User: The target is antibiotic biosynthesis monooxygenase from Thermaerobacter.

Target sequence: MLVVINRIWPEPGSERRLEEAFARAPAMKDVPGCLGFEFWRRQPAAPAGHPRQADPTAAAPDVGPTGEPRRAEYLVVTRWASREAFEAWRRSPHFQHAHRDPSASAGARSELVMYEVLRQA

Starting nanobody: QGQLVESGGGLVQPGGSLRLSCADAGSLFSFSTMAWYRQAPGKERELVARITSDGITNYADFVKGRFTISRDNAKSTLYLQMNSLKPEDTAMYYCARFDYIGGVLLSYWGQGTRVTVSA

Co-folded model of the target and the binder:
Amino acid sequence: MLVVINRIWPEPGSERRLEEAFARAPAMKDVPGCLGFEFWRRQPAAPAGHPRQADPTAAAPDVGPTGEPRRAEYLVVTRWASREAFEAWRRSPHFQHAHRDPSASAGARSELVMYEVLRQA
Amino acid sequence: QGQLVESGGGLVQPGGSLRLSCADAGSLFSFSTMAWYRQAPGKERELVARITSDGITNYADFVKGRFTISRDNAKSTLYLQMNSLKPEDTAMYYCARFDYIGGVLLSYWGQGTRVTVSA
């Protein structure tokens, strides 16, 4: 089983537009070899820098390594019976949507990582 | 930090040639549709050429026959060979990557490289 993870960092201010695009996206349940689809929004970590006496109503700032506000991060997680099934879907006619104006999805940074499942409990 | 870096722009005389390159630092190049767009001062950004992950190409009518889009998946690099350049080709040229993720089309853009065609 292959797990494909796309990590997406939208331009600041485009978060709602990205979430709405995935809410309207066609379901993947009928895609051959697709075993699952999830869209995740990163949640702030528990406030590790706060002492245990921290105000329980205060949210910790979600910041990057230099103290700047951390960019919003989303994962698209797909599960596939095989790599061949994933690659066949990527070559499908639905992938030819690049003919349309790309204005609906903001110029974001993205990364793709693939994982083989070695154990499933 | 940008994942797409264009290069190869410059000043050239009419009838001249340039080769634009776009390096993609990300891991998605071989799965993505890539394109060149251009924007002249005071004009809207327009498609120049597009190439799918498996090498199918499309060209805007105004550039067909003069420009050639190509890709090298091993180097994660997109190219535009521009021949017989005309002054009306003067523009900022942008590399674009289109990723189809979970039924959604996402786009990513470079900073652009300037092409100037003048006598």

Expert: Structures and outcomes alike are computer predictions, with no lab measurement behind them.

User: The first trial changes the binder, numbered sequentially, from S to A at position 27 (CDR1), T to R at position 52 (CDR2) and S to K at position 107 (CDR3). The starting design has no reliable pose to show their contacts. Would binding be weaker or stronger?

Expert: Weaker, the prediction says. The variant also lacks a reliable pose, so no contacts explain the drop. The starting design remains the incumbent.

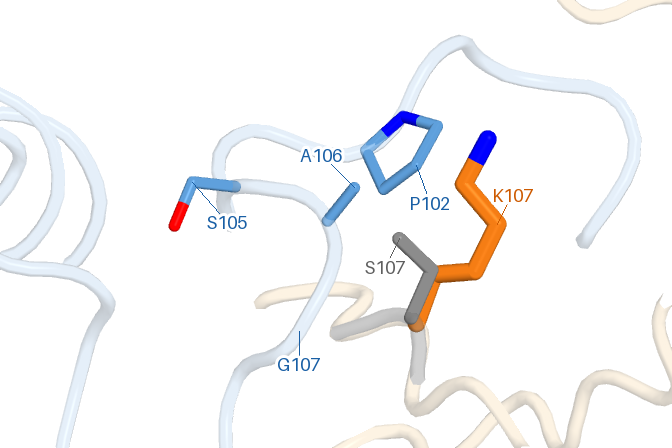
S to K at position 107 near target P102, S105 and A106, with the old side chain gray, the new one orange and target residues blue. Throughout, dashed lines are the polar contacts of just the one model drawn; a bond that most other predictions lack is treated as absent in the text.

User: Binder F31, in CDR1, likewise has no assignable contacts. Does F to L at position 31 make binding less effective?

Expert: Yes, it is predicted to be less effective, and F31 stays. The placement is still too uncertain to suggest why.

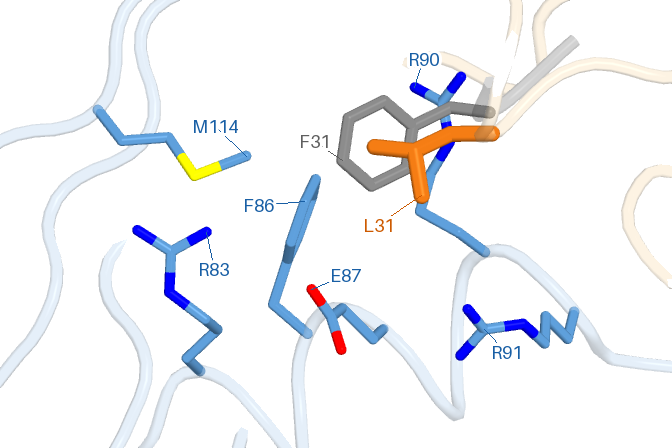
F to L at position 31, with target F86, R90 and M114.

User: Do D to N at position 99 and G to I at position 102, both in CDR3 and without established contacts, push affinity up or down?

Expert: Up, by a large predicted margin, making this the incumbent. A defined pose appears, with binder I102 nestled against target A25, M28, F37 and V76, and binder N99 grazing target H99 and S110. Isoleucine plausibly fills a hydrophobic pocket that glycine cannot, though removing the aspartate's charge may also help. Neither substitution can take sole credit.

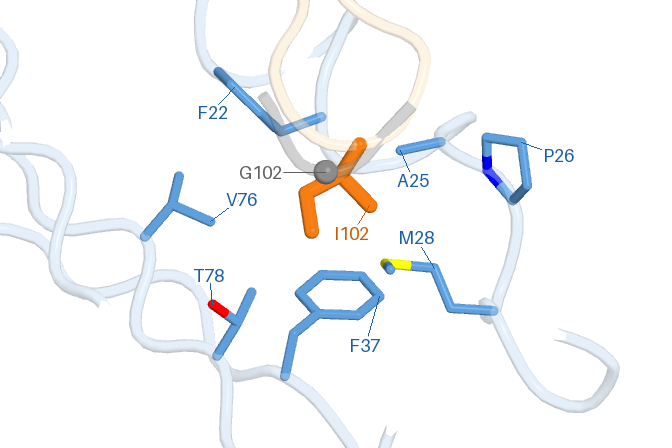
G to I at position 102, with target A25, M28, F37 and V76.

User: In CDR3, binder Y100 rests against target H94, F95 and A98. Is Y to P at position 100 favourable for binding?

Expert: No, it is computed to be strongly unfavourable. The pose becomes uncertain, perhaps because this version of the loop cannot absorb both the loss of the aromatic ring and a stiffer backbone.

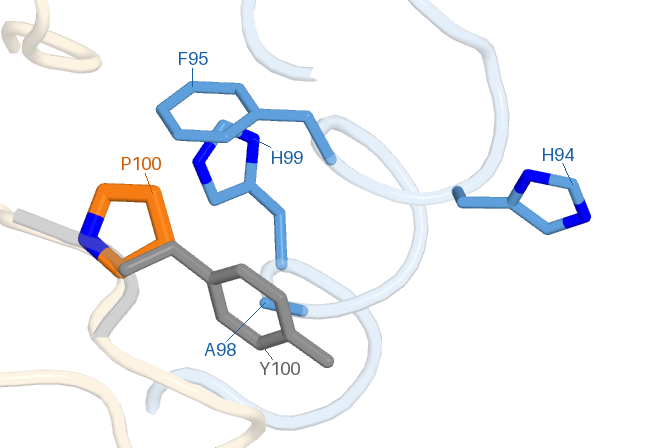
Y to P at position 100, with target H94, F95 and A98.

User: Binder F98, also in CDR3, leans on target P102. Is binding better after F to P at position 98, or not?

Expert: Not better. It is predicted to be far worse, with no dependable placement. Proline lacks a backbone NH and may distort the base of the loop.

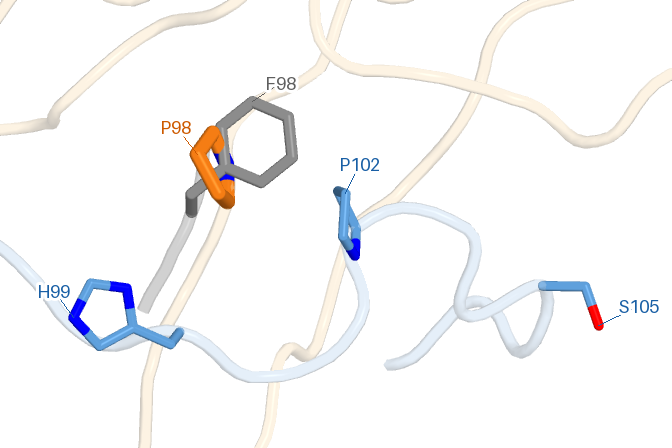
F to P at position 98, with target H99, P102 and S105.

User: Binder S53 in CDR2 brushes target Q96, binder N99 grazes target H99 and S110, and binder Y100 meets target H94, F95 and A98. With S to F at position 53, N to L at position 99 and Y to W at position 100, is the binder less sticky?

Expert: Yes, much less sticky in the prediction, and its pose is unresolved. Bulkier rings may crowd the interface, or the polar asparagine may be missed; the effects cannot be separated.

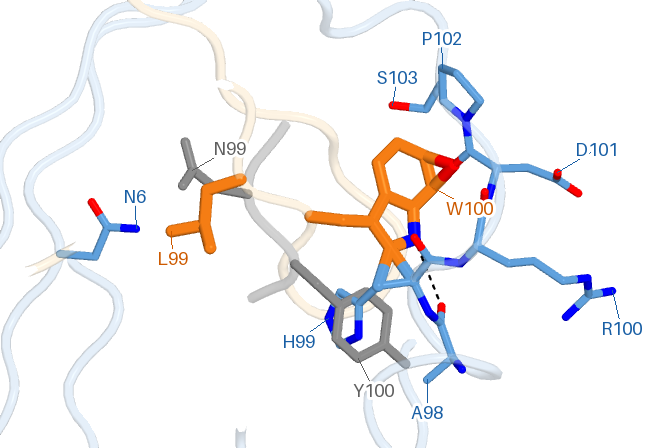
Y to W at position 100 and N to L at position 99, with target N6, A98 and H99.

User: Binder T33 in CDR1 skims target H99, and binder I102 occupies its hydrophobic pocket. Binder S107 hydrogen-bonds to target S105 and pairs backbones with target A106 and A108. Would T to I at position 33, I to P at position 102 and S to D at position 107 make binding weaker or stronger?

Expert: Far weaker is the expectation. No clear pose survives. Proline may underfill the pocket, and aspartate may be awkward beside the paired backbones.

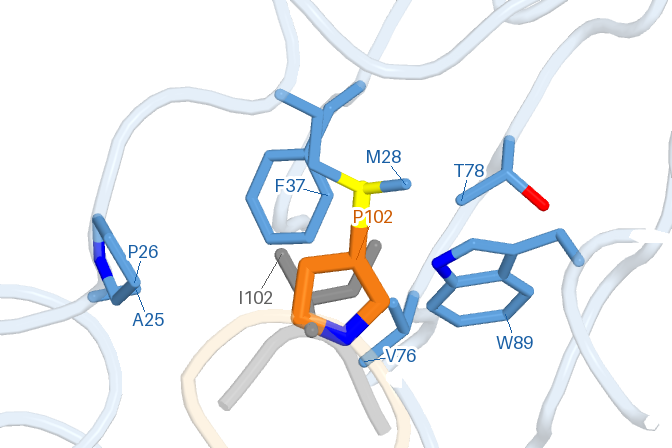
I to P at position 102, with target A25, M28, F37 and V76.

User: Binder F31 lies against target R90, L112 and M114. Binder R50 in CDR2 touches target H99 and hydrogen-bonds to its backbone, while binder L106 in CDR3 meets target I8 and A108. Do F to L at position 31, R to S at position 50 and L to Y at position 106 make binding less effective?

Expert: Yes, far less effective as modelled, with no trustworthy pose. Shorter side chains at 31 and 50 may lose their reach, and tyrosine may be too large at 106.

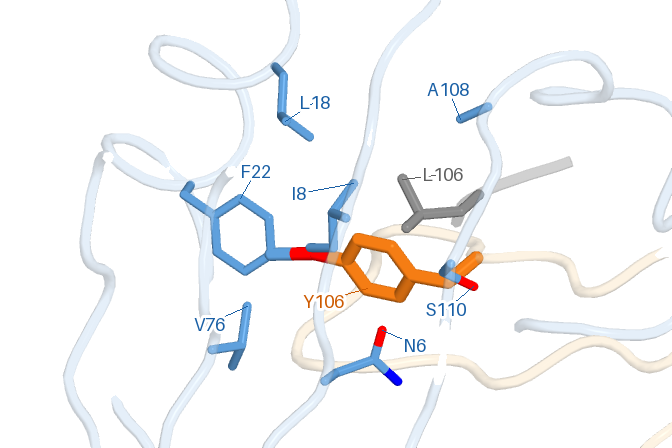
L to Y at position 106, with target I8, L18, F22 and A108.

User: Binder T33 skims target H99, and binder S107 bonds with target S105, A106 and A108. Do T to Y at position 33 and S to V at position 107 push affinity up or down?

Expert: Down, steeply, by prediction. The binder has no settled position. Tyrosine could crowd its neighbours, and valine cannot supply serine's side-chain hydrogen bond.

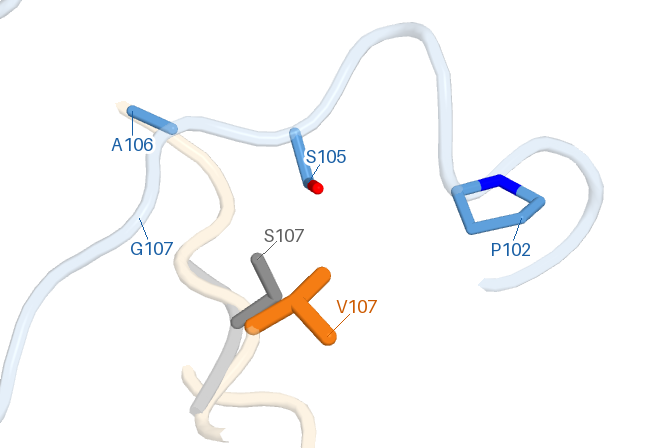
S to V at position 107, laid onto the earlier design's pose, with target S105, A106 and G107.

User: In CDR3, binder I101 contacts target N6, I8, F22 and V76. Binder L105 touches target S105 and pairs backbones with target A106, and binder Y108 lies on target R109. Are I to Q at position 101, L to N at position 105 and Y to Q at position 108 favourable?

Expert: No, together they are predicted to be very unfavourable, leaving the pose undefined. Placing polar glutamine in the largely hydrophobic surroundings of position 101 is a plausible cost, but it is not isolated.

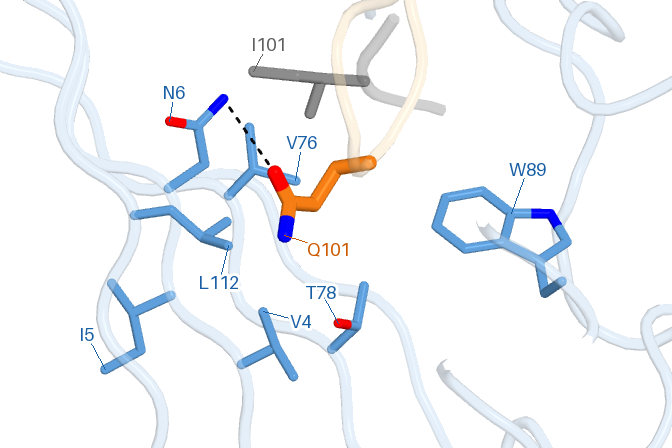
I to Q at position 101, with target N6, V76 and T78.

User: Binder T52 sits against target Q96, and binder F98 against target P102. Is binding better after T to G at position 52 and F to A at position 98, or not?

Expert: No, predicted binding is worse, although the pose holds. Binder A98 still reaches target P102, while binder G52 has no lasting contact. Both substitutions trim side chains, which probably reduces the buried surface.

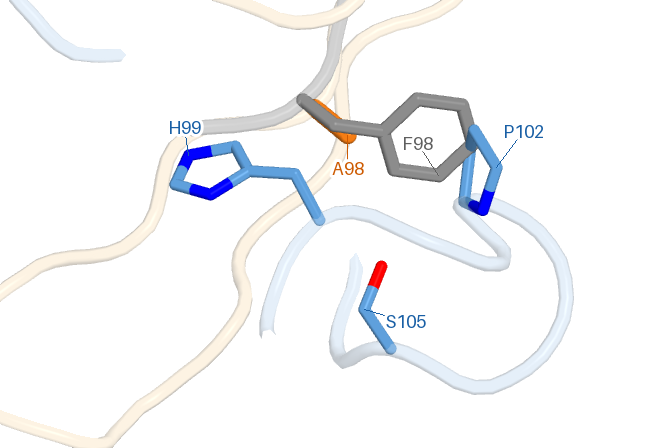
F to A at position 98, with target H99, P102 and S105.

User: Binder I102 sits among target A25, M28, F37 and V76, and binder S107 holds target S105, A106 and A108. With I to M at position 102 and S to K at position 107, does the binder become less sticky?

Expert: Yes, it is expected to be far less sticky, and cannot be placed reliably. Flexible methionine may fit less snugly than branched isoleucine, or the long, charged lysine may disturb the backbone pairing.

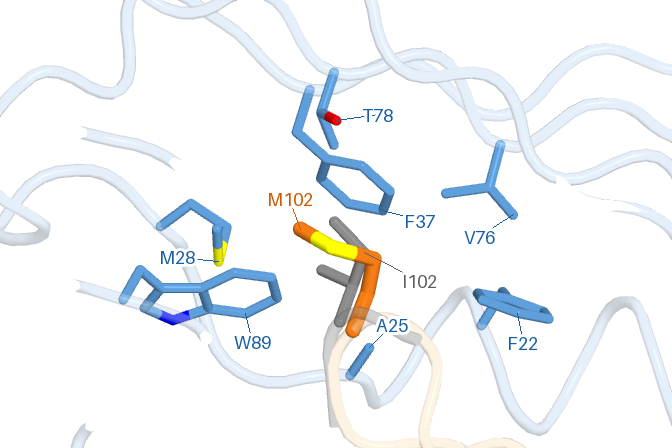
I to M at position 102, with target A25, M28, F37 and V76.

User: Binder V104 in CDR3 touches target A21 and F22, binder F31 meets target R90, L112 and M114, and binder S107 has those same hydrogen bonds. Would F to L at position 31, V to I at position 104 and S to D at position 107 give weaker or stronger binding?

Expert: Much weaker, as computed, with no convincing pose. Losing the aromatic ring or adding a charge could be responsible, but the blame cannot be divided.

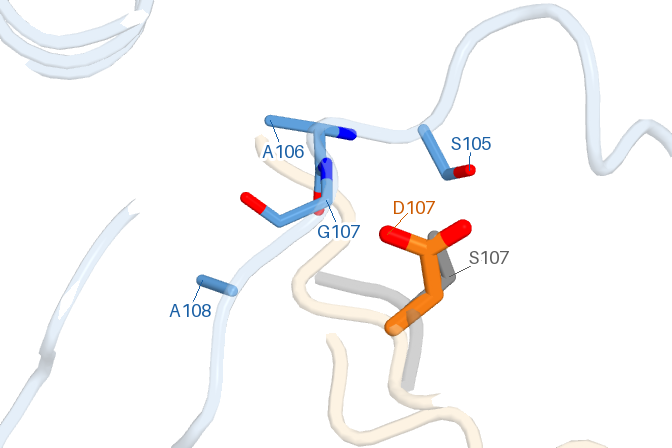
S to D at position 107, laid onto the earlier design's pose, with target S105, A106 and A108.

User: Binder L106 tucks against target I8 and A108. Does L to V at position 106 make binding less effective?

Expert: Yes, the predicted loss is large, and the pose becomes unreliable. Valine is hydrophobic too, but it is shorter and branches nearer the backbone, which suggests that reach and shape matter here.

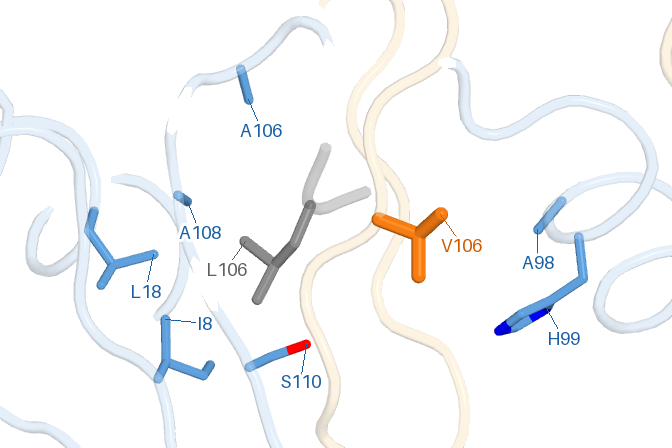
L to V at position 106, with target I8, L18 and A108.

User: Binder V104 rests on the target helix at A21 and F22. Does V to I at position 104, on its own, push affinity up or down?

Expert: Down, according to the prediction. Binder I104 keeps those partners and also reaches target A25, so the contacts do not explain the loss. The extra bulk may strain a close fit.

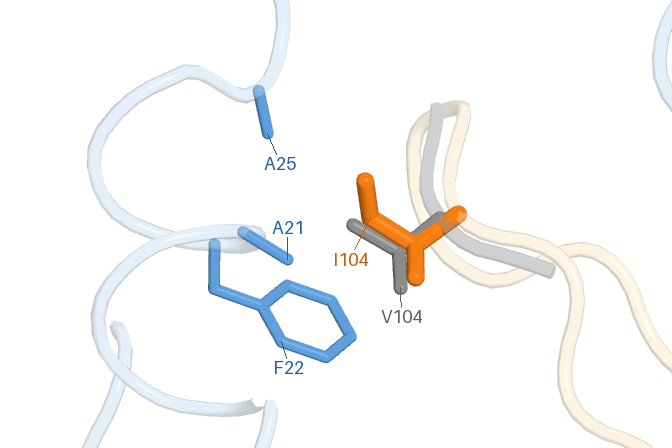
V to I at position 104, with target A21, F22 and A25.

User: Binder I102 fills its pocket, while binder L105 and S107 pair with the target backbone around A106. Are I to P at position 102, L to P at position 105 and S to D at position 107 favourable?

Expert: No, they are modelled as highly unfavourable, and no firm pose emerges. The prolines may bend CDR3 out of shape, and proline at 105 cannot donate a backbone hydrogen bond.

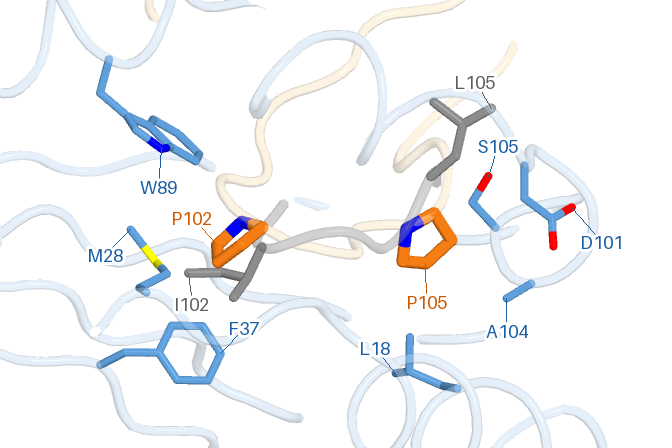
I to P at position 102 and L to P at position 105, with target M28, F37 and S105.

User: Binder I101 presses against target N6, I8, F22 and V76. Is binding better after I to M at position 101, or not?

Expert: Not better: the computed result is far worse, with the placement in doubt. Since methionine is also nonpolar, this site seems to prefer isoleucine's compact, branched shape.

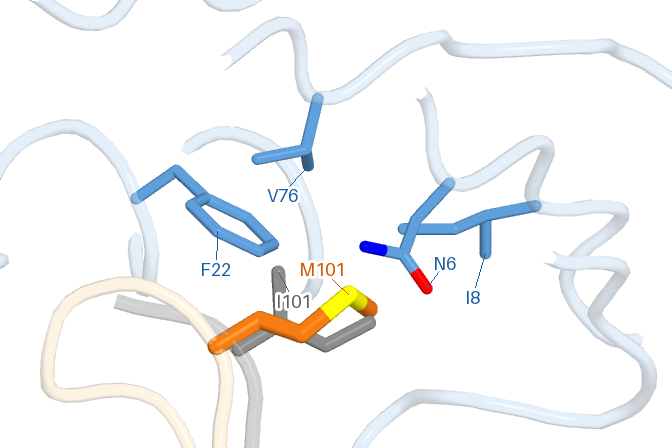
I to M at position 101, with target N6, I8, F22 and V76.

User: Binder L28 in CDR1 lies along target S110, E111 and L112. With L to I at position 28, does the binder become less sticky?

Expert: No, it is predicted to be stickier and becomes the incumbent. Binder I28 touches the same residues, so the contacts give no explanation. Branching nearer the backbone may suit this target strand or steady the loop.

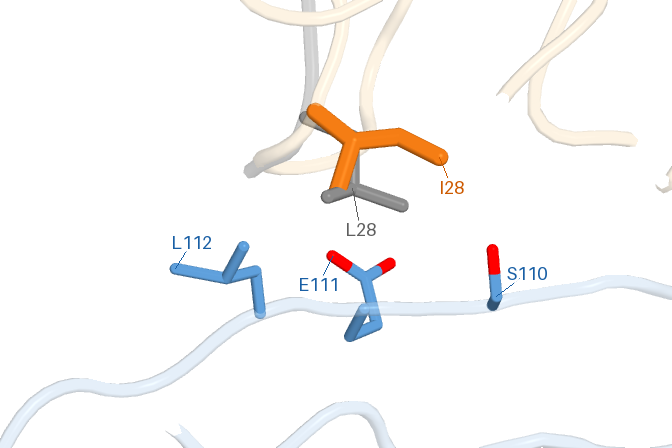
L to I at position 28, with target S110, E111 and L112.

User: Binder S27 hydrogen-bonds to target E111 and the backbone of target L112. Binder Y100 now touches target F95 and A98, while binder L105 meets target H99 and S105 and pairs backbones with target A106. Would S to T at position 27, Y to P at position 100 and L to N at position 105 make binding weaker or stronger?

Expert: Stronger, by prediction, and all three are carried forward. Binder T27 only brushes target E111 and L112, and binder P100 rests on target F95 and H99. Binder N105 keeps leucine's contacts and adds a hydrogen bond to the backbone of target H99.

Elsewhere, hydrogen bonds form from the binder's F31 backbone to target R90 and from binder N99 to target N6, and binder F98 reaches target S105. Binder Q3 and S107 lose their hydrogen bonds to target E111 and S105 respectively, and binder F31 leaves target F86.

Proline at 100 is strongly disfavoured alone in the earlier incumbent, and asparagine at 105 appears in a losing combination, so context seems to matter. CDR3 may reseat around target H99, but no single substitution can be credited.

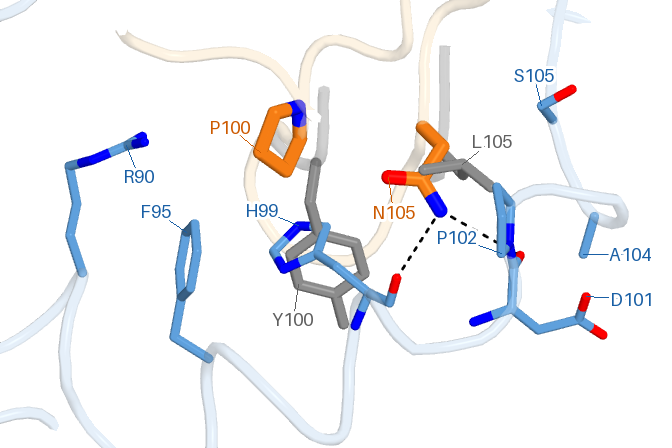
L to N at position 105 and Y to P at position 100, with target F95, H99 and S105.

User: Which design is best overall?

Expert: The best predicted design is: QGQLVESGGGLVQPGGSLRLSCADAGTIFSFSTMAWYRQAPGKERELVARITSDGITNYADFVKGRFTISRDNAKSTLYLQMNSLKPEDTAMYYCARFNPIIGVNLSYWGQGTRVTVSA

It carries T27, I28, N99, P100, I102 and N105. Its interface is confidently modelled, and its predicted binding is far better than the starting design's.

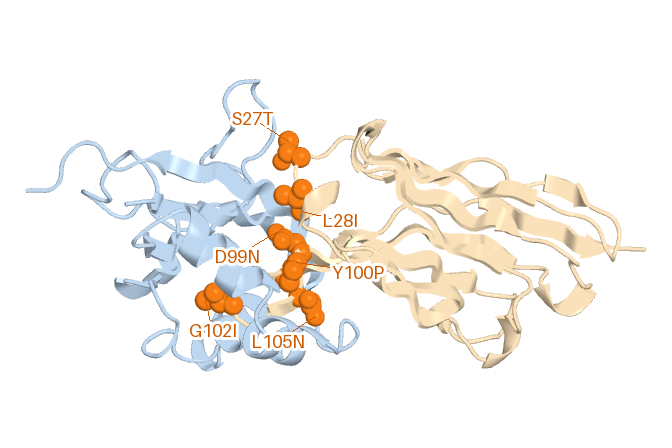
The whole final complex, target pale blue and binder pale orange, with side chains that differ from the start as orange spheres.

User: What does this target want from a binder?

Expert: The predictions favour a CDR3 with closely fitted hydrophobic side chains: I101 against target I8, F22 and V76; I102 against target A25, M28 and F37; V104 against target A21 and F22; and L106 against target I8 and A108. In CDR1, they favour I28 along target S110 to L112 and aromatic F31 by target R90 and M114.

Small, neutral polar residues supply hydrogen bonds: binder N99 to target N6 and S110, binder N105 to target H99 and A106, and binder S107 to the backbone of target A106 and A108.

The predictions discourage even conservative substitutions in the binder's hydrophobic contacts: methionine at 101, isoleucine at 104 and valine at 106. They also disfavour proline at 98, and accept it at 100 only alongside other changes. Every variant with a charge at 107 loses, though that substitution is never tested alone.